Designing a minibinder against the LGFP repeat-containing protein from Cellulosimicrobium

Target sequence: ACAQRFERGTLTYRPGTPTVYVIGALHTAWQKEGAESGAFGFPTGAERRSGSHTLQDFERGVLVFTPQATVLRLRTEIAQAWRTNQARLGFPLADEVRVGTDRSQRFERGSVVVRANGSVVISAP

Starting binder sequence: MKIYKQAEAIVEDKNGNRVKSELYLEESKDENGYPESRLFVLFKGKRHYLKRDQQSKLEKLDDGQLYFVFLFDNMIFIIKAKIQ

Structure prediction before any mutation:
């Protein structure tokens, strides 16, 4: 696996998969997290547009570029829950917060909570 | 609209001619006013945008170095990769 960095973008390659690039605001946020060696790892797919948002999947999460020009982070279990419940939940409204020993993240139509014991609770219609 | 040079590139046209060019990042807004970033390479005065999922491969060329090679219909965009 390898990455070629530029000032405002990175080209990536993982053996057995197509090359992928990370650019713009997603790239800035990804670099702040430590890029391919950080919390999110390598991108696993191209960026995609979804209405007013631009998203990119990574090995351990999803980065979401909002129409307000901010980047929100969906990490690990929350990212997985969102991928399978996106229509119910909508887009994230903010980064996750710690509530006691839980991780909680709000979405347009609900929330996802990861308990200390690892259980994942989705509250949405 | 903002445009940023990212890297040197080489364009190989349909006749096999190689011409130096540059890879650029464009930051702008789409037709609905939402922010958008795109990569493009200049060739013959035109911007050739890479698709978000533009097919490419990592190749070792004649100089022994690795390059990201992007394939368009009958053109090839080549961008150096610094991998040891």
């Amino acid at each position: 696996a390898c990455a070629q960095r530029f000032e405002r973008g990175t080209l990536t390659y993982r053996p057995g998969t197509p090359t992928v690039y990370v650019i713009g605001a997603l790239h800035t946020a990804w670099q702040k997290e430590g890029a391919e060696s950080g919390a999110f790892g390598f991108p696993t797919g191209a960026e995609r547009r979804s209405g007013s948002h631009t998203l990119q999947d990574f090995e351990r999460g999803v980065l979401v570029f909002t129409p307000q020009a901010t980047v929100l982070r969906l990490r690990t279990e929350i990212a997985q829950a969102w991928r399978t419940n996106q229509a119910r939940l909508g887009f994230p409204l903010a980064d996750e917060v710690r509530v006691g020993t839980d991780r909680s993240q709000r979405f347009e139509r609900g929330s996802v909570v990861v308990r200390a014991n690892g259980s994942v609770v989705i509250s949405a219609p | 609209m903002k445009i940023y040079k990212q890297a040197e590139a080489i364009v190989e046209d349909k006749n096999g001619n190689r011409v130096k060019s540059e890879l650029y990042l464009e930051e702008s807004k789409d037709e609905n006013g939402y922010p958008e970033s795109r990569l493009f390479v200049l060739f013959k005065g035109k911007r050739h945008y890479l698709k978000r999922d533009q097919q490419s491969k990592l190749e070792k060329l004649d100089d022994g170095q690795l390059y990201f090679v992007f394939l368009f219909d009958n053109m090839i965009f080549i961008i150096k990769a610094k991998i040891q």

All structures and binding effects described here come from computed models of the complex, and none has been measured.

1. Problem: What happens with the loop swap R52->V in the starting binder, the first working design? Solution: The mutant is predicted to bind more weakly. Binder R52 lies against target E47 and R49, forming a salt bridge with the first despite the like charge of the second. Valine still touches E47 but cannot pair with its charge, which probably costs more than relieving the repulsion gains.

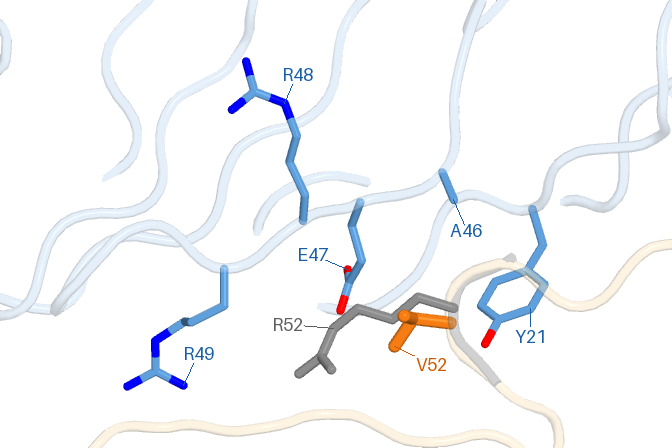
R52->V near target E47 and R49, with the old side chain gray, the new one orange and target residues blue. These views use one predicted model apiece and draw its polar contacts as dashes; the description keeps to bonds found in a majority of the models.

2. Problem: How does N17->K/Y34->N/S56->T fare? Solution: Predicted binding is reduced. In strand 3, the Y34 ring rests on target S52 and P67, which the smaller asparagine only grazes. T56 keeps serine's hydrogen bond to target T19, and position 17 has no stable contact either way. Losing the ring is a plausible cause, though the swaps are not tested separately.

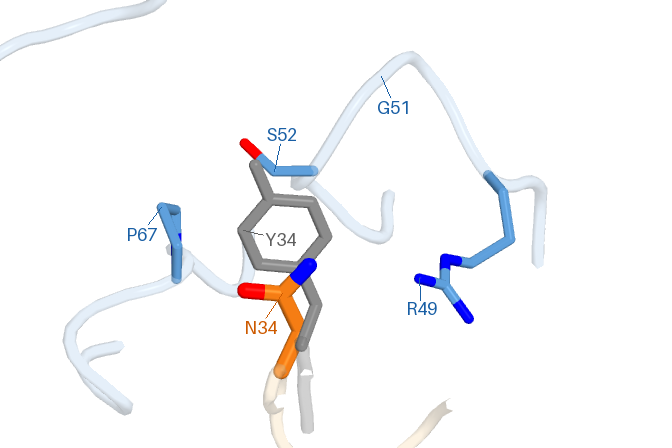
Y34->N beside target R49, S52 and P67.

3. Problem: What does K82->R do in the binder's tail? Solution: It is predicted to be neutral and is not kept. Arginine gives up lysine's packing against target Q4 but retains the hydrogen bond to it. That bond comes from the binder backbone, which may explain the tolerance.

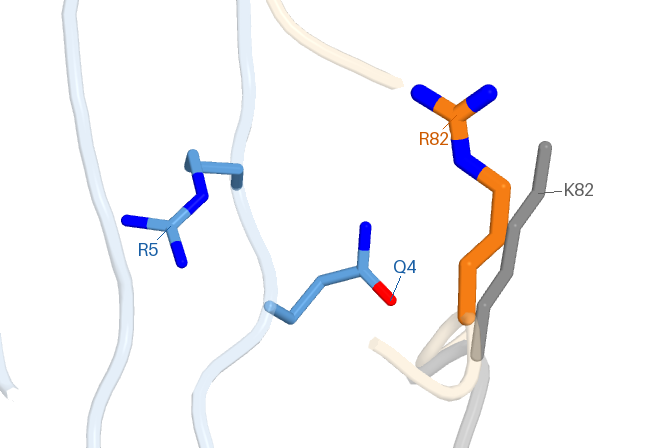
K82->R beside target Q4 and R5.

4. Problem: What is the effect of R38->Q/Q65->E/F68->L? Solution: The mutant ranks far lower, and no reliable complex is modelled. F68, in strand 6, had covered target Q4, L11, T12, Y13 and T19, while R38 only brushed target I23 and Q65 had no regular partner. The swaps shrink a contact residue and make the binder more negative, but their effects cannot be separated.

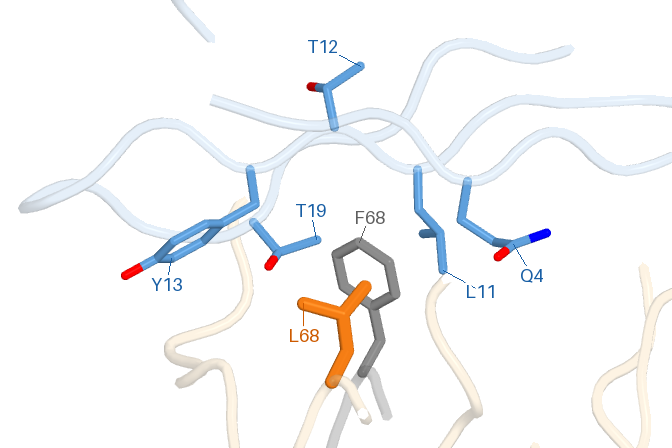
F68->L among target Q4, L11, T12, Y13 and T19.

5. Problem: How does D30->I in strand 2 affect the design? Solution: It is predicted to be strongly deleterious, leaving the binder's placement uncertain. D30 forms a salt bridge with target R49. Isoleucine offers no countercharge, so the result suggests that this pair helps anchor the binder.

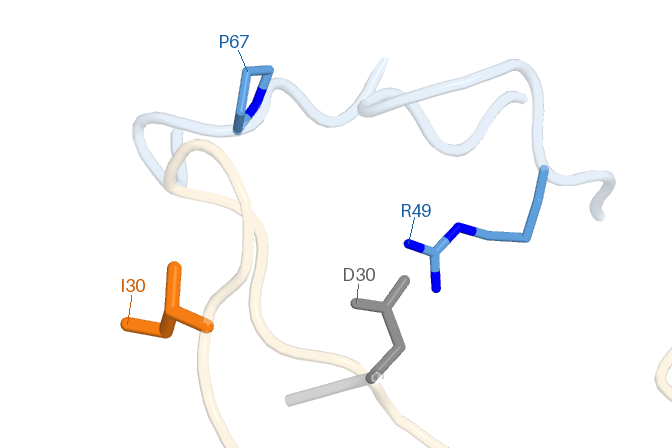
D30->I near target R49 and P67, with the mutant overlaid on the working design's pose.

6. Problem: What follows from L58->K in strand 5? Solution: Predicted binding is greatly reduced. Leucine sits against the ring of target Y13, whereas lysine contacts target C2 instead. Hydrogen bonds from binder Q6 to target G9 and from the binder K51 backbone to target Y21 also disappear. A charged side chain appears to suit this nonpolar contact poorly.

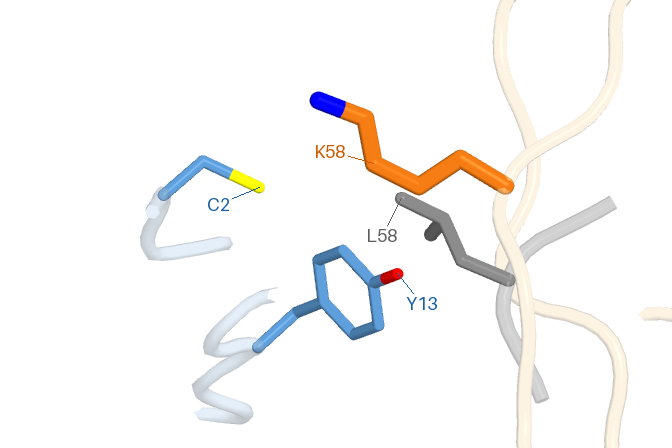
L58->K between target C2 and Y13.

7. Problem: How does the loop swap L50->V compare? Solution: This mutant ranks far lower. Valine touches target Y21 as leucine does, and even adds a backbone hydrogen bond to it, but binder K51 loses its own bond to Y21 and binder Q6 its bond to target G9. The shorter, branched side chain may reseat the loop.

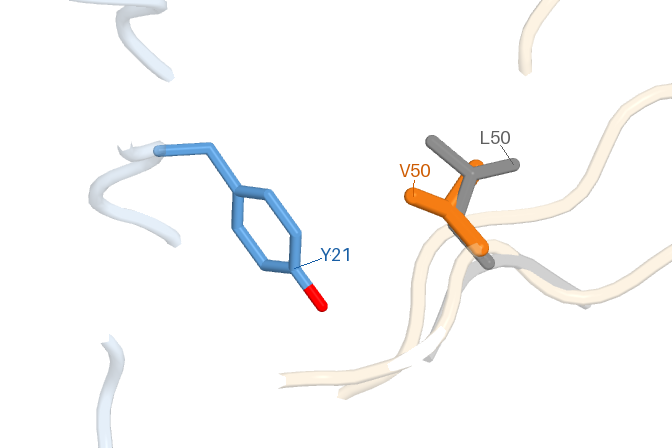
L50->V against target Y21.

8. Problem: What does L39->I do in strand 3? Solution: The binder is predicted to bind much more weakly. Both isomers contact target Y21 and I23, yet the mutant loses the same Q6 and K51 hydrogen bonds, along with Q6's packing on target R8. Moving the branch closer to the backbone seems to disturb the wider fit, so shape matters as well as hydrophobicity.

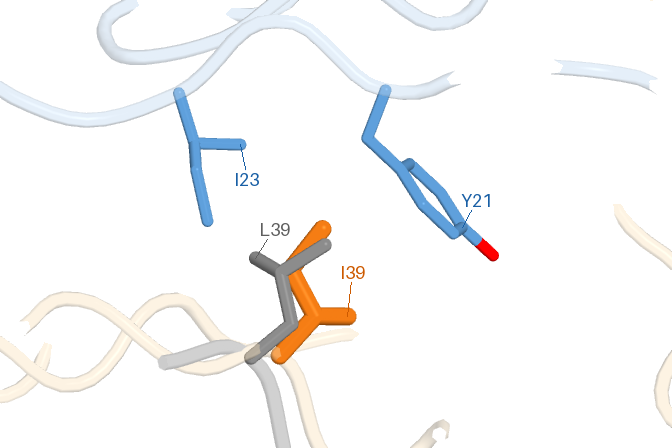
L39->I against target Y21 and I23.

9. Problem: What comes of S37->D/K80->A/A81->F? Solution: Together they are predicted to be strongly deleterious. In the tail, F81 gains contact with target C2, A3 and Q4, while position 80 stays marginal. In strand 3, D37 puts a charge against nonpolar target I23, and binder L39 loses touch with that residue. The mismatch could be responsible, but so could the bulky new ring.

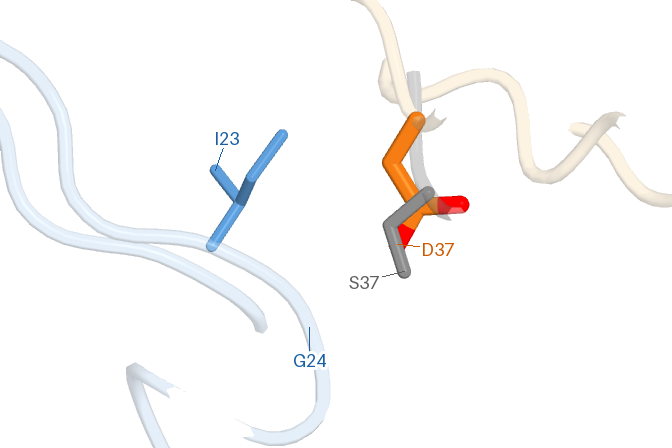
S37->D beside target I23 and G24.

10. Problem: How does Y4->W in strand 1 fare? Solution: Predicted binding is essentially unchanged, and tyrosine stays. Either ring lies against target R8, as aromatic side chains often do with arginine. A new hydrogen bond from the binder P35 backbone to target R49 brings no evident benefit.

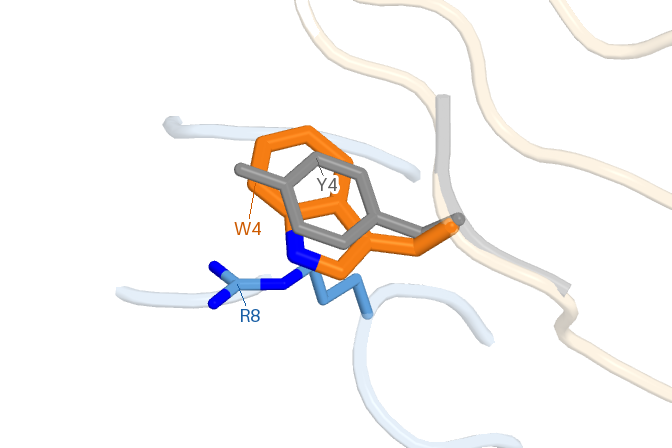
Y4->W against target R8.

11. Problem: What is the effect of A81->K in the tail? Solution: The mutant is predicted to bind more tightly and becomes the working design. Lysine, like alanine, hardly reaches target Q4, although binder F70 now contacts target Y21. The local contacts do not explain the gain.

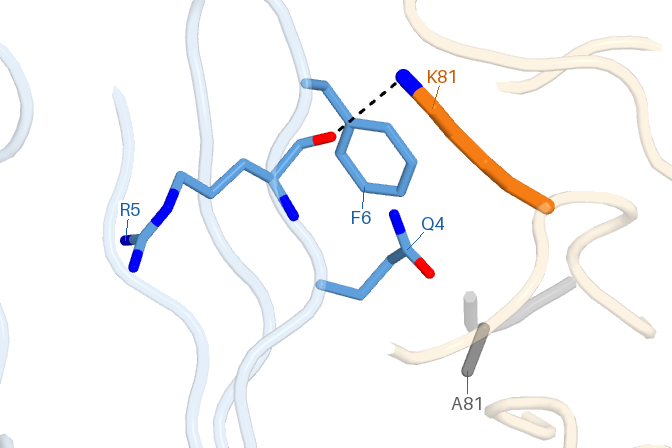
A81->K near target Q4, R5 and F6, with the previous binder overlaid on the new pose.

12. Problem: What happens with F68->L/F70->L/K81->G? Solution: Predicted binding is improved, and all three swaps enter the working design. In strand 6, L68 keeps only target L11 and Y13, and L70 gives up the ring's contacts with target L11 and Y21. In return, backbone hydrogen bonds form from binder G81 to target Q4, L50 to target Y21 and Q54 to target T19, and binder D53 meets target P18. Smaller side chains may let the backbones approach more closely, though no single swap can be credited. F68->L also appears in mutant 4, so its effect may depend on the accompanying swaps.

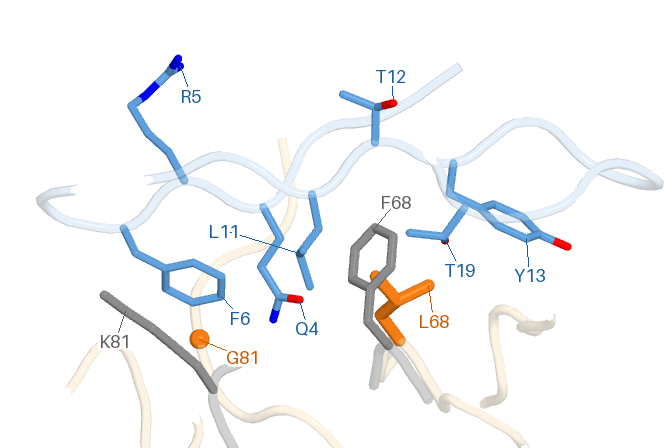
F68->L and K81->G near target Q4, F6, L11 and Y13.

13. Problem: How does the loop swap R52->Y compare? Solution: It ranks lower. In the working design, R52 touches target A46 and forms a salt bridge with target E47. Tyrosine contacts A46 and target Y21 instead, and binder L50 and K51 both lose their backbone bonds to Y21. As with valine, nonpolar contact seems a poor substitute for the charge pair.

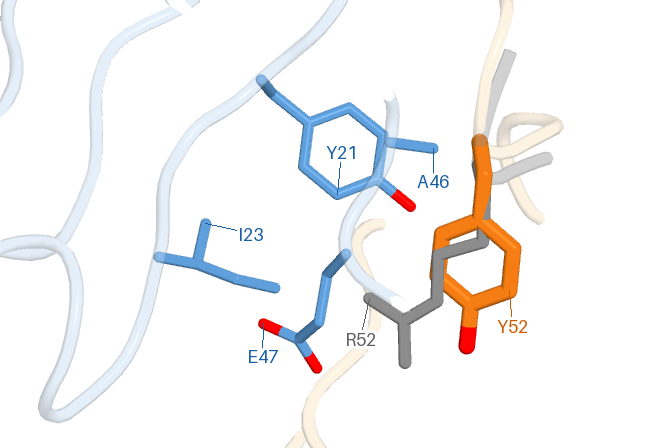
R52->Y among target Y21, A46 and E47.

14. Problem: What follows from E31->K/L68->F/G81->A? Solution: Predicted binding is sharply reduced, with no dependable pose. Binder E31 had no lasting contact, L68 sat on target L11 and Y13, and G81 bonded to target Q4. The starting binder accommodates F68 and A81, so they may fit badly only in this altered setting, or the charge reversal at loop position 31 may be responsible.

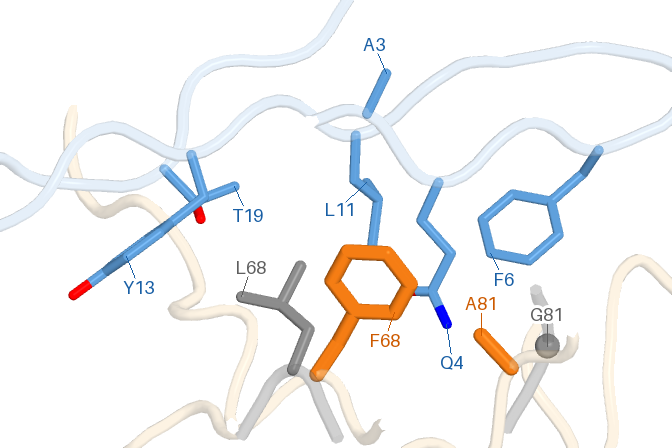
L68->F and G81->A near target Q4, L11 and Y13, with the mutant overlaid on the working design's pose.

15. Problem: What does Y4->W/R38->F/K57->N do? Solution: The mutant ranks far lower. W4 still lies on target R8, and positions 38 and 57 only skim target I23 and Y13, as before. Binder K51 loses its bond to target Y21. Since Y4->W was neutral earlier, suspicion falls on the other swaps, each removing a positive charge, but their contacts offer no clear explanation.

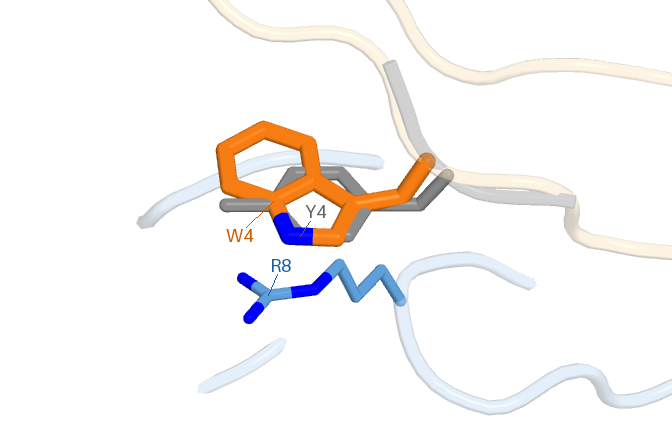
Y4->W beside target R8.

16. Problem: How does R52->Q/L58->N/Q84->N fare? Solution: It is predicted to bind much more weakly. Q52 hydrogen-bonds to the backbone of target Y21 but gives up the salt bridge with target E47. N58 scarcely reaches target Y13, and terminal N84 loses the backbone pairing with target A3. The losses at 52 and 58 echo earlier single swaps, although their shares here are unknown.

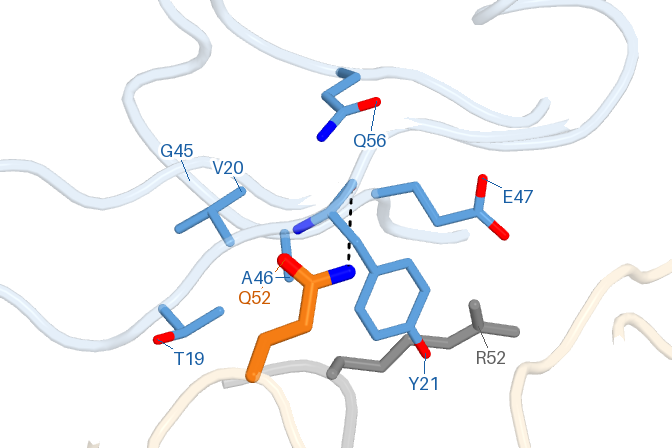
R52->Q near target V20, Y21, A46 and E47.

The best design is mutant 12, which differs from the start by F68->L/F70->L/A81->G. It ranks far higher than the starting binder, and its interface is modelled with confidence.

Final binder sequence: MKIYKQAEAIVEDKNGNRVKSELYLEESKDENGYPESRLFVLFKGKRHYLKRDQQSKLEKLDDGQLYLVLLFDNMIFIIKGKIQ

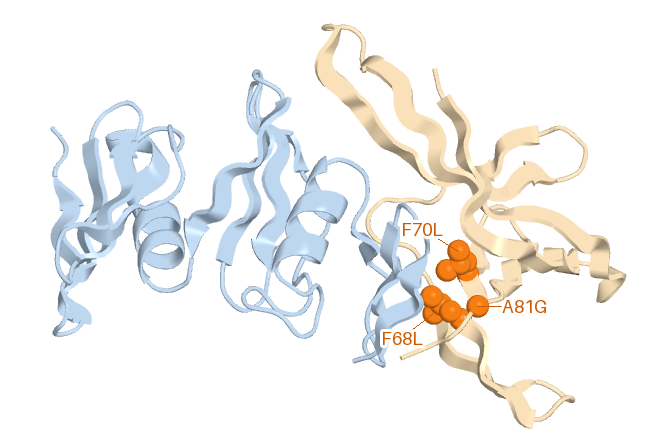
The final complex, with the target pale blue, the binder pale orange and the changed side chains as orange spheres.

What does this target want from a binder? The predictions favor nonpolar contacts of the right shape: binder L39 and L50 on target Y21, L58 on target Y13, and L68 on target L11 and Y13. They also favor two salt bridges, binder D30 with target R49 and binder R52 with target E47. Tyrosine or tryptophan at binder position 4 suits target R8, and lysine or arginine serves at 82. Smaller residues at 68, 70 and 81 are favored as a set, accompanied by backbone hydrogen bonds to target Q4, T19 and Y21.

The models argue against removing either salt bridge, placing a charged or polar residue at 58, or using the beta-branched substitutes I39 and V50. Loss of the bond between the binder K51 backbone and target Y21 is a recurring warning sign. On less direct evidence, they also favor keeping Y34, R38 and an uncharged residue at 37.